Q: The target is a DUF3297 family protein from Moritella: MNDTTSKPALPDHLSGNPRSPHHDEAVFQFDIGIMLNGKERFDVEEYCISEGWVKVPSHKALDRRGQPLMMTMKGKVEAFYK

The starting antibody Fv, numbered sequentially along each chain, is: VH: QVQLVQSGAEVKKPGSSVKVSCKASGGRLILFLISWVRQAPGQGLEWMGWIFPILDKINYAQKFQGRVIITADESSNTAYMELNSLKSEDTAVYYCAKTANDQVVIDLEGYDVYADIWGQGTMVTVSS VL: DIVLTQTPLSLPVSLGDQASISCRSSQSLLSSNGNTYLHWYLQKPGQSPKLLIYKASNRDSGVPDRFSGSGSGTDFTLKISRVEAEDLGVYFCSQFRGFGPQTFGAGTKLELK

Co-folded model of the target and the binder:
Amino acid sequence: MNDTTSKPALPDHLSGNPRSPHHDEAVFQFDIGIMLNGKERFDVEEYCISEGWVKVPSHKALDRRGQPLMMTMKGKVEAFYK
Amino acid sequence: QVQLVQSGAEVKKPGSSVKVSCKASGGRLILFLISWVRQAPGQGLEWMGWIFPILDKINYAQKFQGRVIITADESSNTAYMELNSLKSEDTAVYYCAKTANDQVVIDLEGYDVYADIWGQGTMVTVSS
Amino acid sequence: DIVLTQTPLSLPVSLGDQASISCRSSQSLLSSNGNTYLHWYLQKPGQSPKLLIYKASNRDSGVPDRFSGSGSGTDFTLKISRVEAEDLGVYFCSQFRGFGPQTFGAGTKLELK
């Protein structure tokens, strides 16, 4: 019935952070592409399609702990398997 | 509260340059879109350009293209506007203004980008 | 470029009058998300401009409810229900949408008769 290589449906909300309730190890066995406003991004750490945002680290600013400042970028989000 | 404090008044000769500073306090300037607007005596508001440092985006009004340089320095929390080749018509009060957003939420369509805090203005007088 | 045309350019009033200021845009300021990117500023004598109304109808924090903005598309109105002395100055409409140019109307001077 199901192929062992079948890909699970990409969720509406997905985080690359293993501690997030939106983390899903099954989907991360595959290469995932993210489009924001029709342009592919390669730096997305979390997305939500229904709410229309991605989270990306800044290369220009640090947070209070010295880590890259996380930015929320709003727009039309599409996720797909590569 | 975010405040924008600008450098003091300047008197300049034609052909020289001026560099006006805009220091932010109560917020991180790198997160703001900073717009520069001038007002000649008795006249309306004229947009000169803006900078959005976190995205490395700058936009200059066509009238000032080639004469204006807008920069930002994160370490001093200060934006700058430099206007070159000054003419008597450049006599004006120069304002900086920031967008309403002070959080790291960026609308790439720019729908929530409108100026809410203005600096006190810098009078630049160009006379021979 | 978008052109904003304000009328009137001068509006003499008595204190307590209702005042109405018009701003017309050469292009629609309504975006596909349903928001309208027209803003109103007041510049009191000797002061910097201050935001009054953003996105056509939303009052900025601390702006009294006697100020109201309305309109969509290309035609916009700022109303003051009862003018007070502190309301005197020049009113500017402005459009600022996204990463494009910012533009201003020519201003409307609200002044005593």

A: All structures and effects here are computed, by comparing predicted interfaces, and none is measured.

Q: Good or bad for binding: heavy-chain D107T, L108P and D112Y with light-chain D60S?

A: Very bad, by prediction, and the mutant has no reliable pose. In the starting design, CDR-H3 residue L108 rests against target L36 and M73, and D107 grazes target K74; heavy-chain D112 and light-chain D60 make no lasting contact. Proline may distort the loop, but the swaps cannot be separated. The start remains the incumbent, the best design so far.

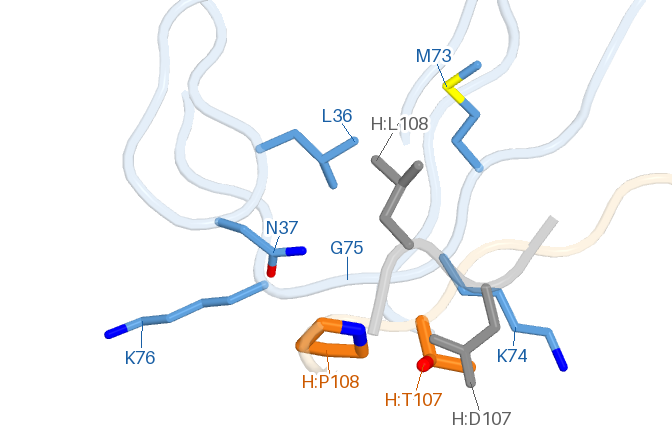
Heavy-chain L108P and D107T laid onto the earlier pose near target L36, M73 and K74, with old side chains gray, new ones orange and target residues blue. These views use one predicted model apiece and draw its polar contacts as dashes; a bond that most other predictions lack is treated as absent in the text.

Q: With heavy-chain E109T, does the binder become less sticky toward the target?

A: No, it is predicted to be about equally sticky. In CDR-H3, E109 hydrogen-bonds to target N37, whereas the shorter threonine only brushes N37 and K74. That bond seems to contribute little. The incumbent stays.

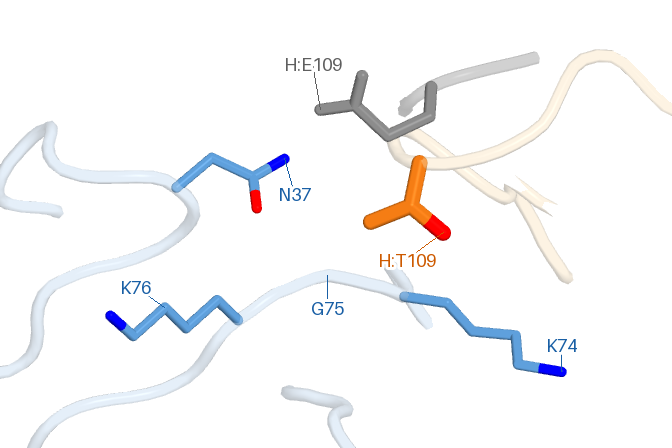
Heavy-chain E109T beside target N37, K74, G75 and K76.

Q: Does heavy-chain D107G weaken the interaction?

A: Yes, the predicted interaction weakens, and the pose becomes uncertain. D107 hardly touches target K74, so lost packing explains little. Glycine may loosen CDR-H3, or the negative charge near that lysine may be missed. The aspartate stays.

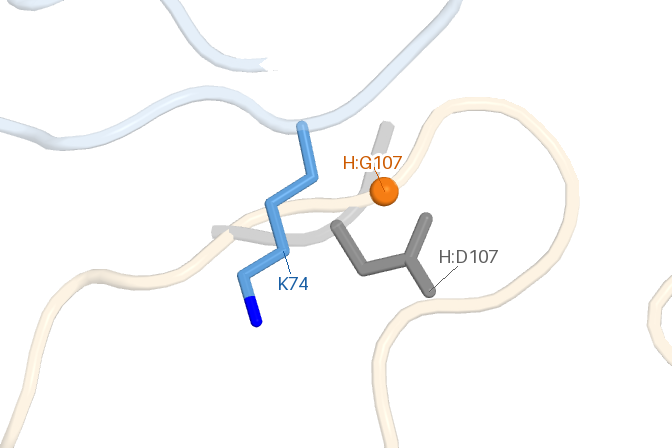
Heavy-chain D107G beside target K74.

Q: How do heavy-chain R28Y, I54V, I106P and L108S change affinity?

A: They probably lower it sharply, with no dependable pose predicted. R28 in CDR-H1 hydrogen-bonds to the backbone of target L62, I54 in CDR-H2 lies against target S58 and M71, and L108 covers target L36 and M73. I106 makes backbone hydrogen bonds with target T72 and K74. Proline lacks an amide hydrogen to donate, making it a suspect, though any of these swaps could contribute. None is kept.

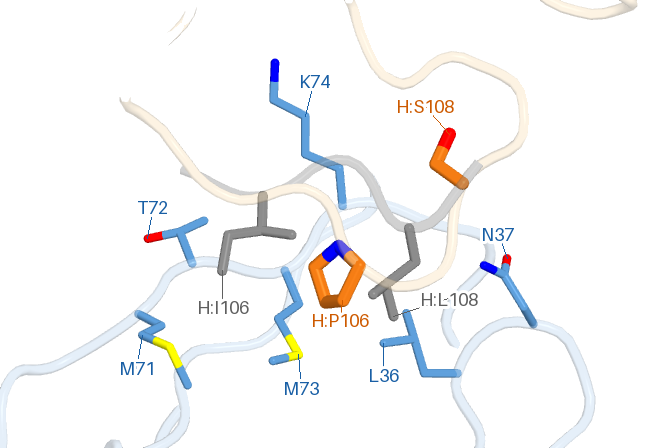
Heavy-chain I106P and L108S laid onto the earlier pose near target L36 and M71 to K74.

Q: Good or bad for binding: heavy-chain V104L and I106F?

A: Good, the prediction says. Like valine, L104 sits against target L69 and M71 and bonds to the T72 backbone. F106 keeps its backbone bonds and adds packing against target M71 and M73, while heavy-chain V105 gains contact with target T72. Larger hydrophobic side chains seem to cover this methionine-rich strand better. Both swaps enter the incumbent.

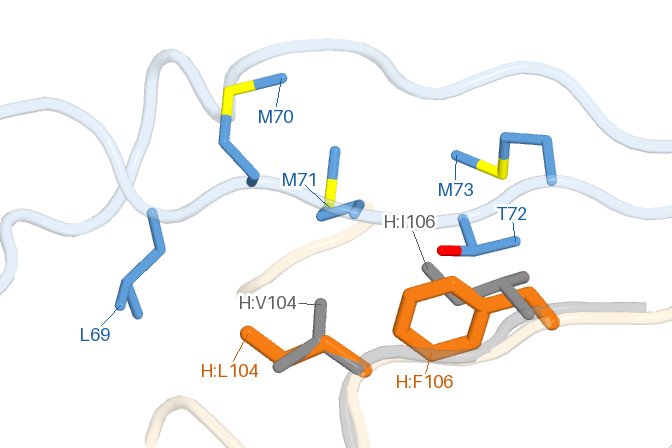
Heavy-chain I106F and V104L along target L69 to M73.

Q: Do heavy-chain R28L, L31Y, L104N and D107W make the binder less sticky?

A: Yes, far less in the prediction, and it docks differently. R28's bond to target L62 gives way to leucine contacts with target R65 and G66, and position 31 moves from the edge of target L69 to Q67 and P68. Position 104 leaves the target's strand for F42 and D43, and 107 trades target K74 for K82. Polar asparagine plausibly suits the hydrophobic patch poorly, but it is not tested alone. The incumbent holds.

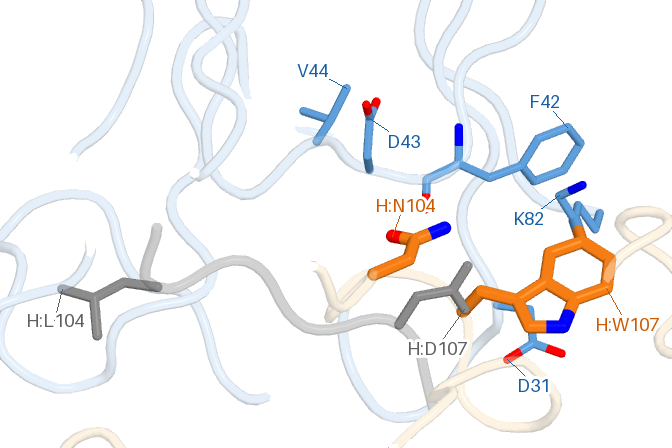
Heavy-chain L104N and D107W near target F42, D43 and K82, with the old binder laid onto the new pose.

Q: Does heavy-chain V113A weaken the interaction?

A: No, the predicted interaction tightens. Neither valine nor alanine at this CDR-H3 position holds any steady contact with the target, so contacts do not explain the gain. An effect on loop shape is possible. A113 joins the incumbent.

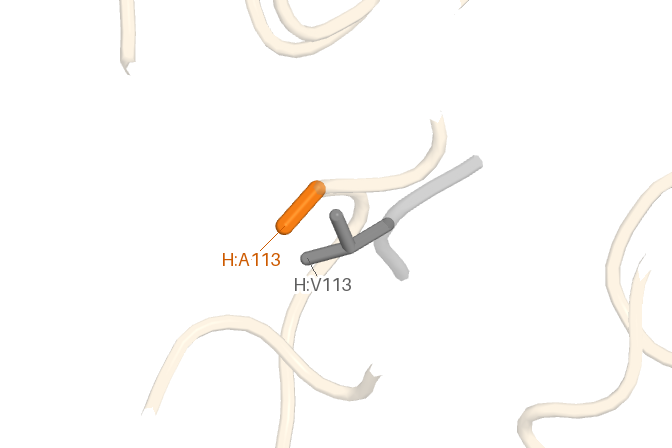
Heavy-chain V113A, with no target residue close enough to draw.

Q: How do heavy-chain L104V and F106I change affinity?

A: They probably lower it a great deal. These reversions preserve the backbone bonds, and V104 still meets target L69 and M71, but I106 reaches only M73 where phenylalanine also covers M71. Side-chain coverage apparently matters beyond backbone pairing. L104 and F106 stay.

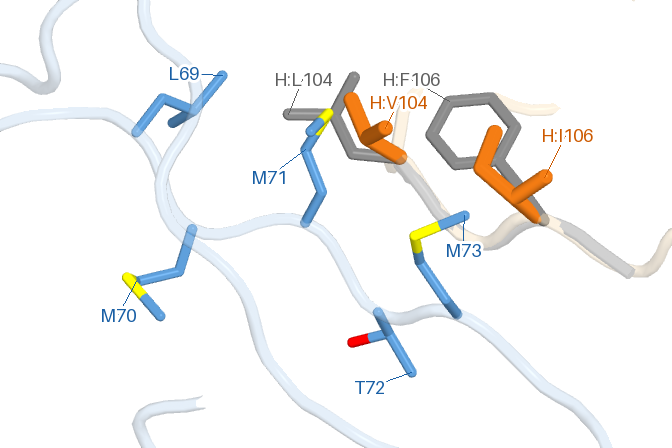
Heavy-chain F106I and L104V along target L69 to M73.

Q: Good or bad for binding: heavy-chain P53R and L108R?

A: Very bad, as modelled, with no trustworthy pose. In the incumbent, P53 of CDR-H2 skims target K60, and L108 now lies against target N37. The swaps add positive charge facing a lysine-bearing surface, which may be unfavorable here, but without a pose that is conjecture. The mutant is dropped.

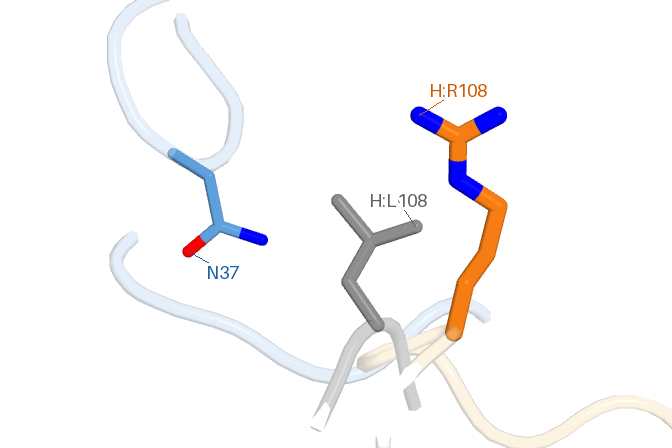
Heavy-chain L108R laid onto the earlier pose beside target N37.

Q: With heavy-chain R28V and L31W, is the binder less sticky?

A: Yes, it is predicted to be less sticky. Valine cannot supply R28's hydrogen bond to the target L62 backbone and loses steady contact. W31 keeps leucine's contact with target L69 and adds A61, yet the pair still falls short, perhaps through that lost bond. The incumbent stands.

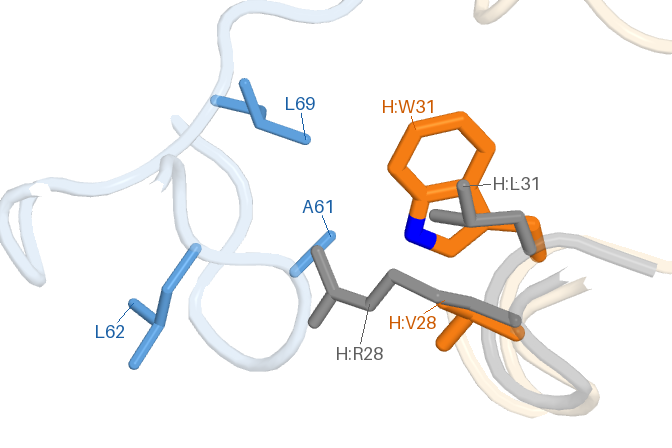
Heavy-chain L31W and R28V near target A61, L62 and L69.

Q: Does heavy-chain F106W weaken the interaction?

A: Yes, it weakens it in the prediction. Tryptophan retains the packing on target M71 and M73 and the backbone bonds, and heavy-chain L108 gains target L36. However, heavy-chain L104 loses target M71, suggesting that the larger ring crowds its neighbor. Phenylalanine stays.

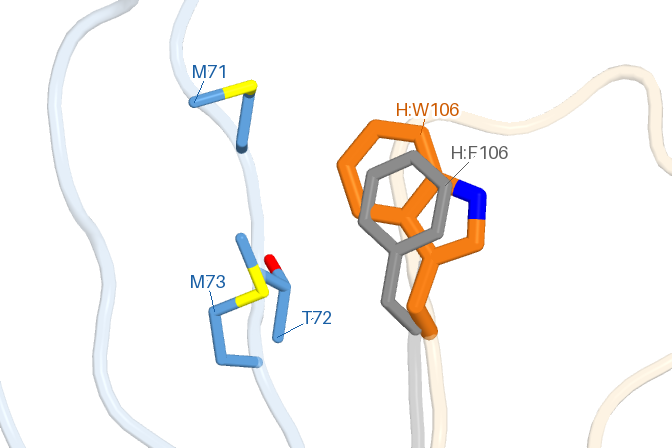
Heavy-chain F106W against target M71, T72 and M73.

Q: How do heavy-chain R28E, I54Q, D56N and F106W change affinity?

A: They probably lower it steeply, and no convincing pose emerges. In the incumbent, D56 of CDR-H2 forms a salt bridge with target K60 and a hydrogen bond with H59, while I54 nestles against target S58, A61 and M71. The swaps neutralize the first, make the second polar, reverse R28's charge and repeat the unfavorable tryptophan. Their shares are unknown, and none is kept.

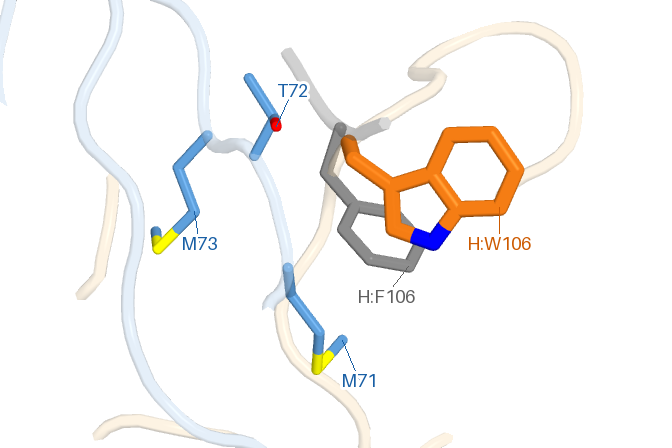
Heavy-chain F106W with target M71, T72 and M73.

Q: Good or bad for binding: heavy-chain D56T and L104M?

A: Bad, according to the prediction. T56 still touches target K60 but loses the salt bridge and the bond to H59. M104 keeps target M71 and the T72 backbone bond but lets go of L69. Either loss could account for the decline, and the incumbent is unchanged.

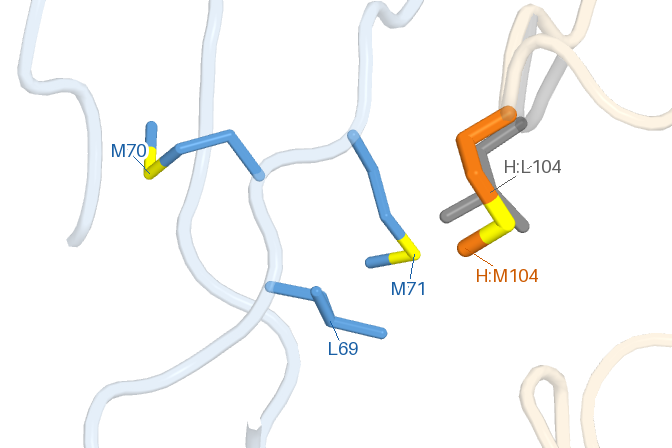
Heavy-chain L104M beside target L69, M70 and M71.

Q: Does heavy-chain D56P make the binder less sticky?

A: Yes, much less, with a shift in the predicted pose. Proline gives up target H59 and K60 and merely grazes Q29. Heavy-chain I30 also loses target K60, and heavy-chain D107 loses target K74. D56 appears to help anchor the binder, although proline may also bend CDR-H2. The aspartate stays.

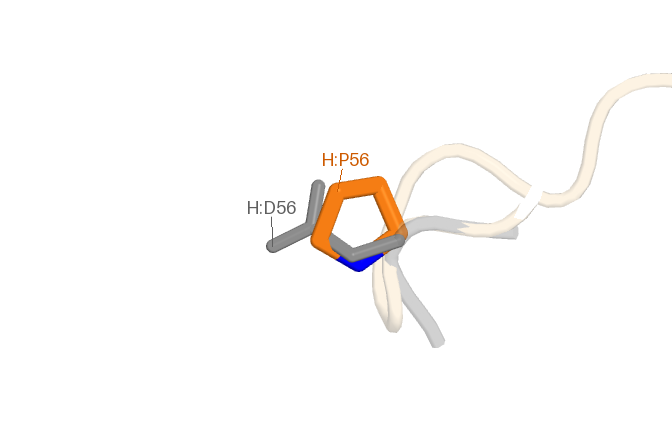
Heavy-chain D56P, with the old binder laid onto the new pose and no target residue close enough to draw.

Q: Do heavy-chain P53A, I54F, D56S and F106Y weaken the interaction?

A: Yes, greatly by prediction, leaving no reliable pose. Beside target K60, position 53 loses its rigid proline and 56 its charge. Position 54 grows bulkier where it meets target S58, A61 and M71, and 106 brings a hydroxyl to the target's methionines. No single cause can be assigned, and the incumbent remains.

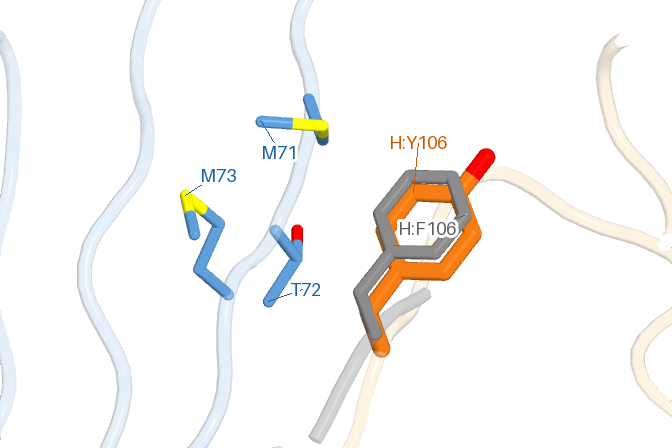
Heavy-chain F106Y with target M71, T72 and M73.

Q: How do heavy-chain L31I, P53R, K57E and L108R change affinity?

A: They probably raise it, although the contacts do not show why. I31 touches target L69 less than leucine does, R53 puts a like charge near target K60, and R108 simply keeps the contact with target N37. Position 57 in CDR-H2 has no lasting contact before or after. The same two arginines fare very badly without L31I and K57E, so context matters. E57 might offset their charge, but it is not isolated. All four enter the incumbent.

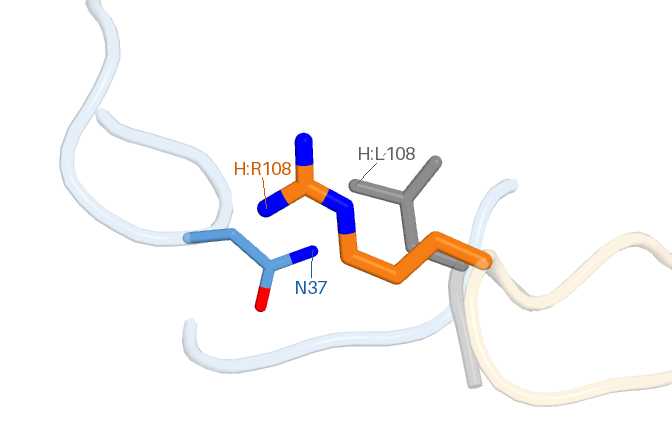
Heavy-chain L108R beside target N37.

Q: Good or bad for binding: heavy-chain I30L, L104V, F106I and R108P?

A: Very bad, as predicted. In CDR-H1, L30 keeps target A61 but loses K60. V104 loses target L69, I106 loses target M71, and P108 only skims target N37 and K74, where arginine rests on N37. Heavy-chain I54 also slips off target S58. The backbone bonds survive, again pointing to side-chain fit. The incumbent holds.

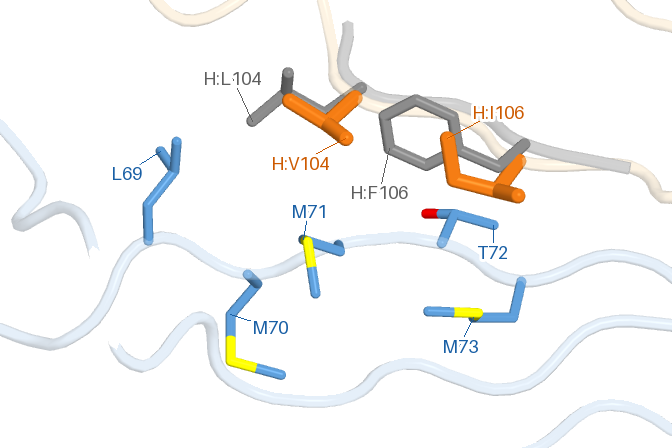
Heavy-chain F106I and L104V against target L69 to M73.

Q: Which design is best overall?

A: The incumbent, carrying heavy-chain L31I, P53R, K57E, V104L, I106F, L108R and V113A. It has a confidently modelled interface and is predicted to bind far better than the start: VH: QVQLVQSGAEVKKPGSSVKVSCKASGGRLIIFLISWVRQAPGQGLEWMGWIFRILDEINYAQKFQGRVIITADESSNTAYMELNSLKSEDTAVYYCAKTANDQLVFDREGYDAYADIWGQGTMVTVSS VL: DIVLTQTPLSLPVSLGDQASISCRSSQSLLSSNGNTYLHWYLQKPGQSPKLLIYKASNRDSGVPDRFSGSGSGTDFTLKISRVEAEDLGVYFCSQFRGFGPQTFGAGTKLELK

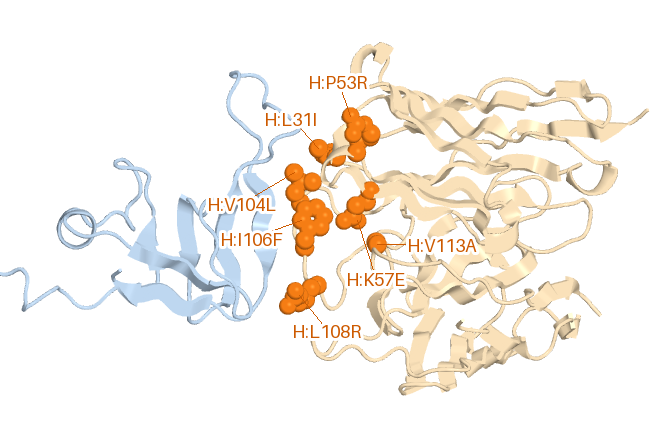
The whole final complex, with the target pale blue, the binder pale orange and side chains that differ from the start as orange spheres.

Q: What does this target want from a binder?

A: The predictions favor a CDR-H3 that pairs with the backbone of target T72 and K74 while covering L69, M71 and M73 with hydrophobic side chains. Heavy-chain L104 and F106 do this best among the combinations tried: valine with isoleucine seems too small, and tryptophan at 106 too large. Heavy-chain V105 and D107 lie against target K74.

Around the target's S58 to L62 loop, the favored design has acidic heavy-chain D56 for K60, aliphatic I30 and I54 for packing, and R28 to hydrogen-bond with the L62 backbone. Heavy-chain A113 helps without direct contact, and 109 tolerates threonine.

The predictions argue against glycine at heavy-chain 107 and proline at 56. Proline at 106 or 108 is also suspect, though tried only alongside other swaps. Arginines at 53 and 108 are favored only in the company of I31 and E57.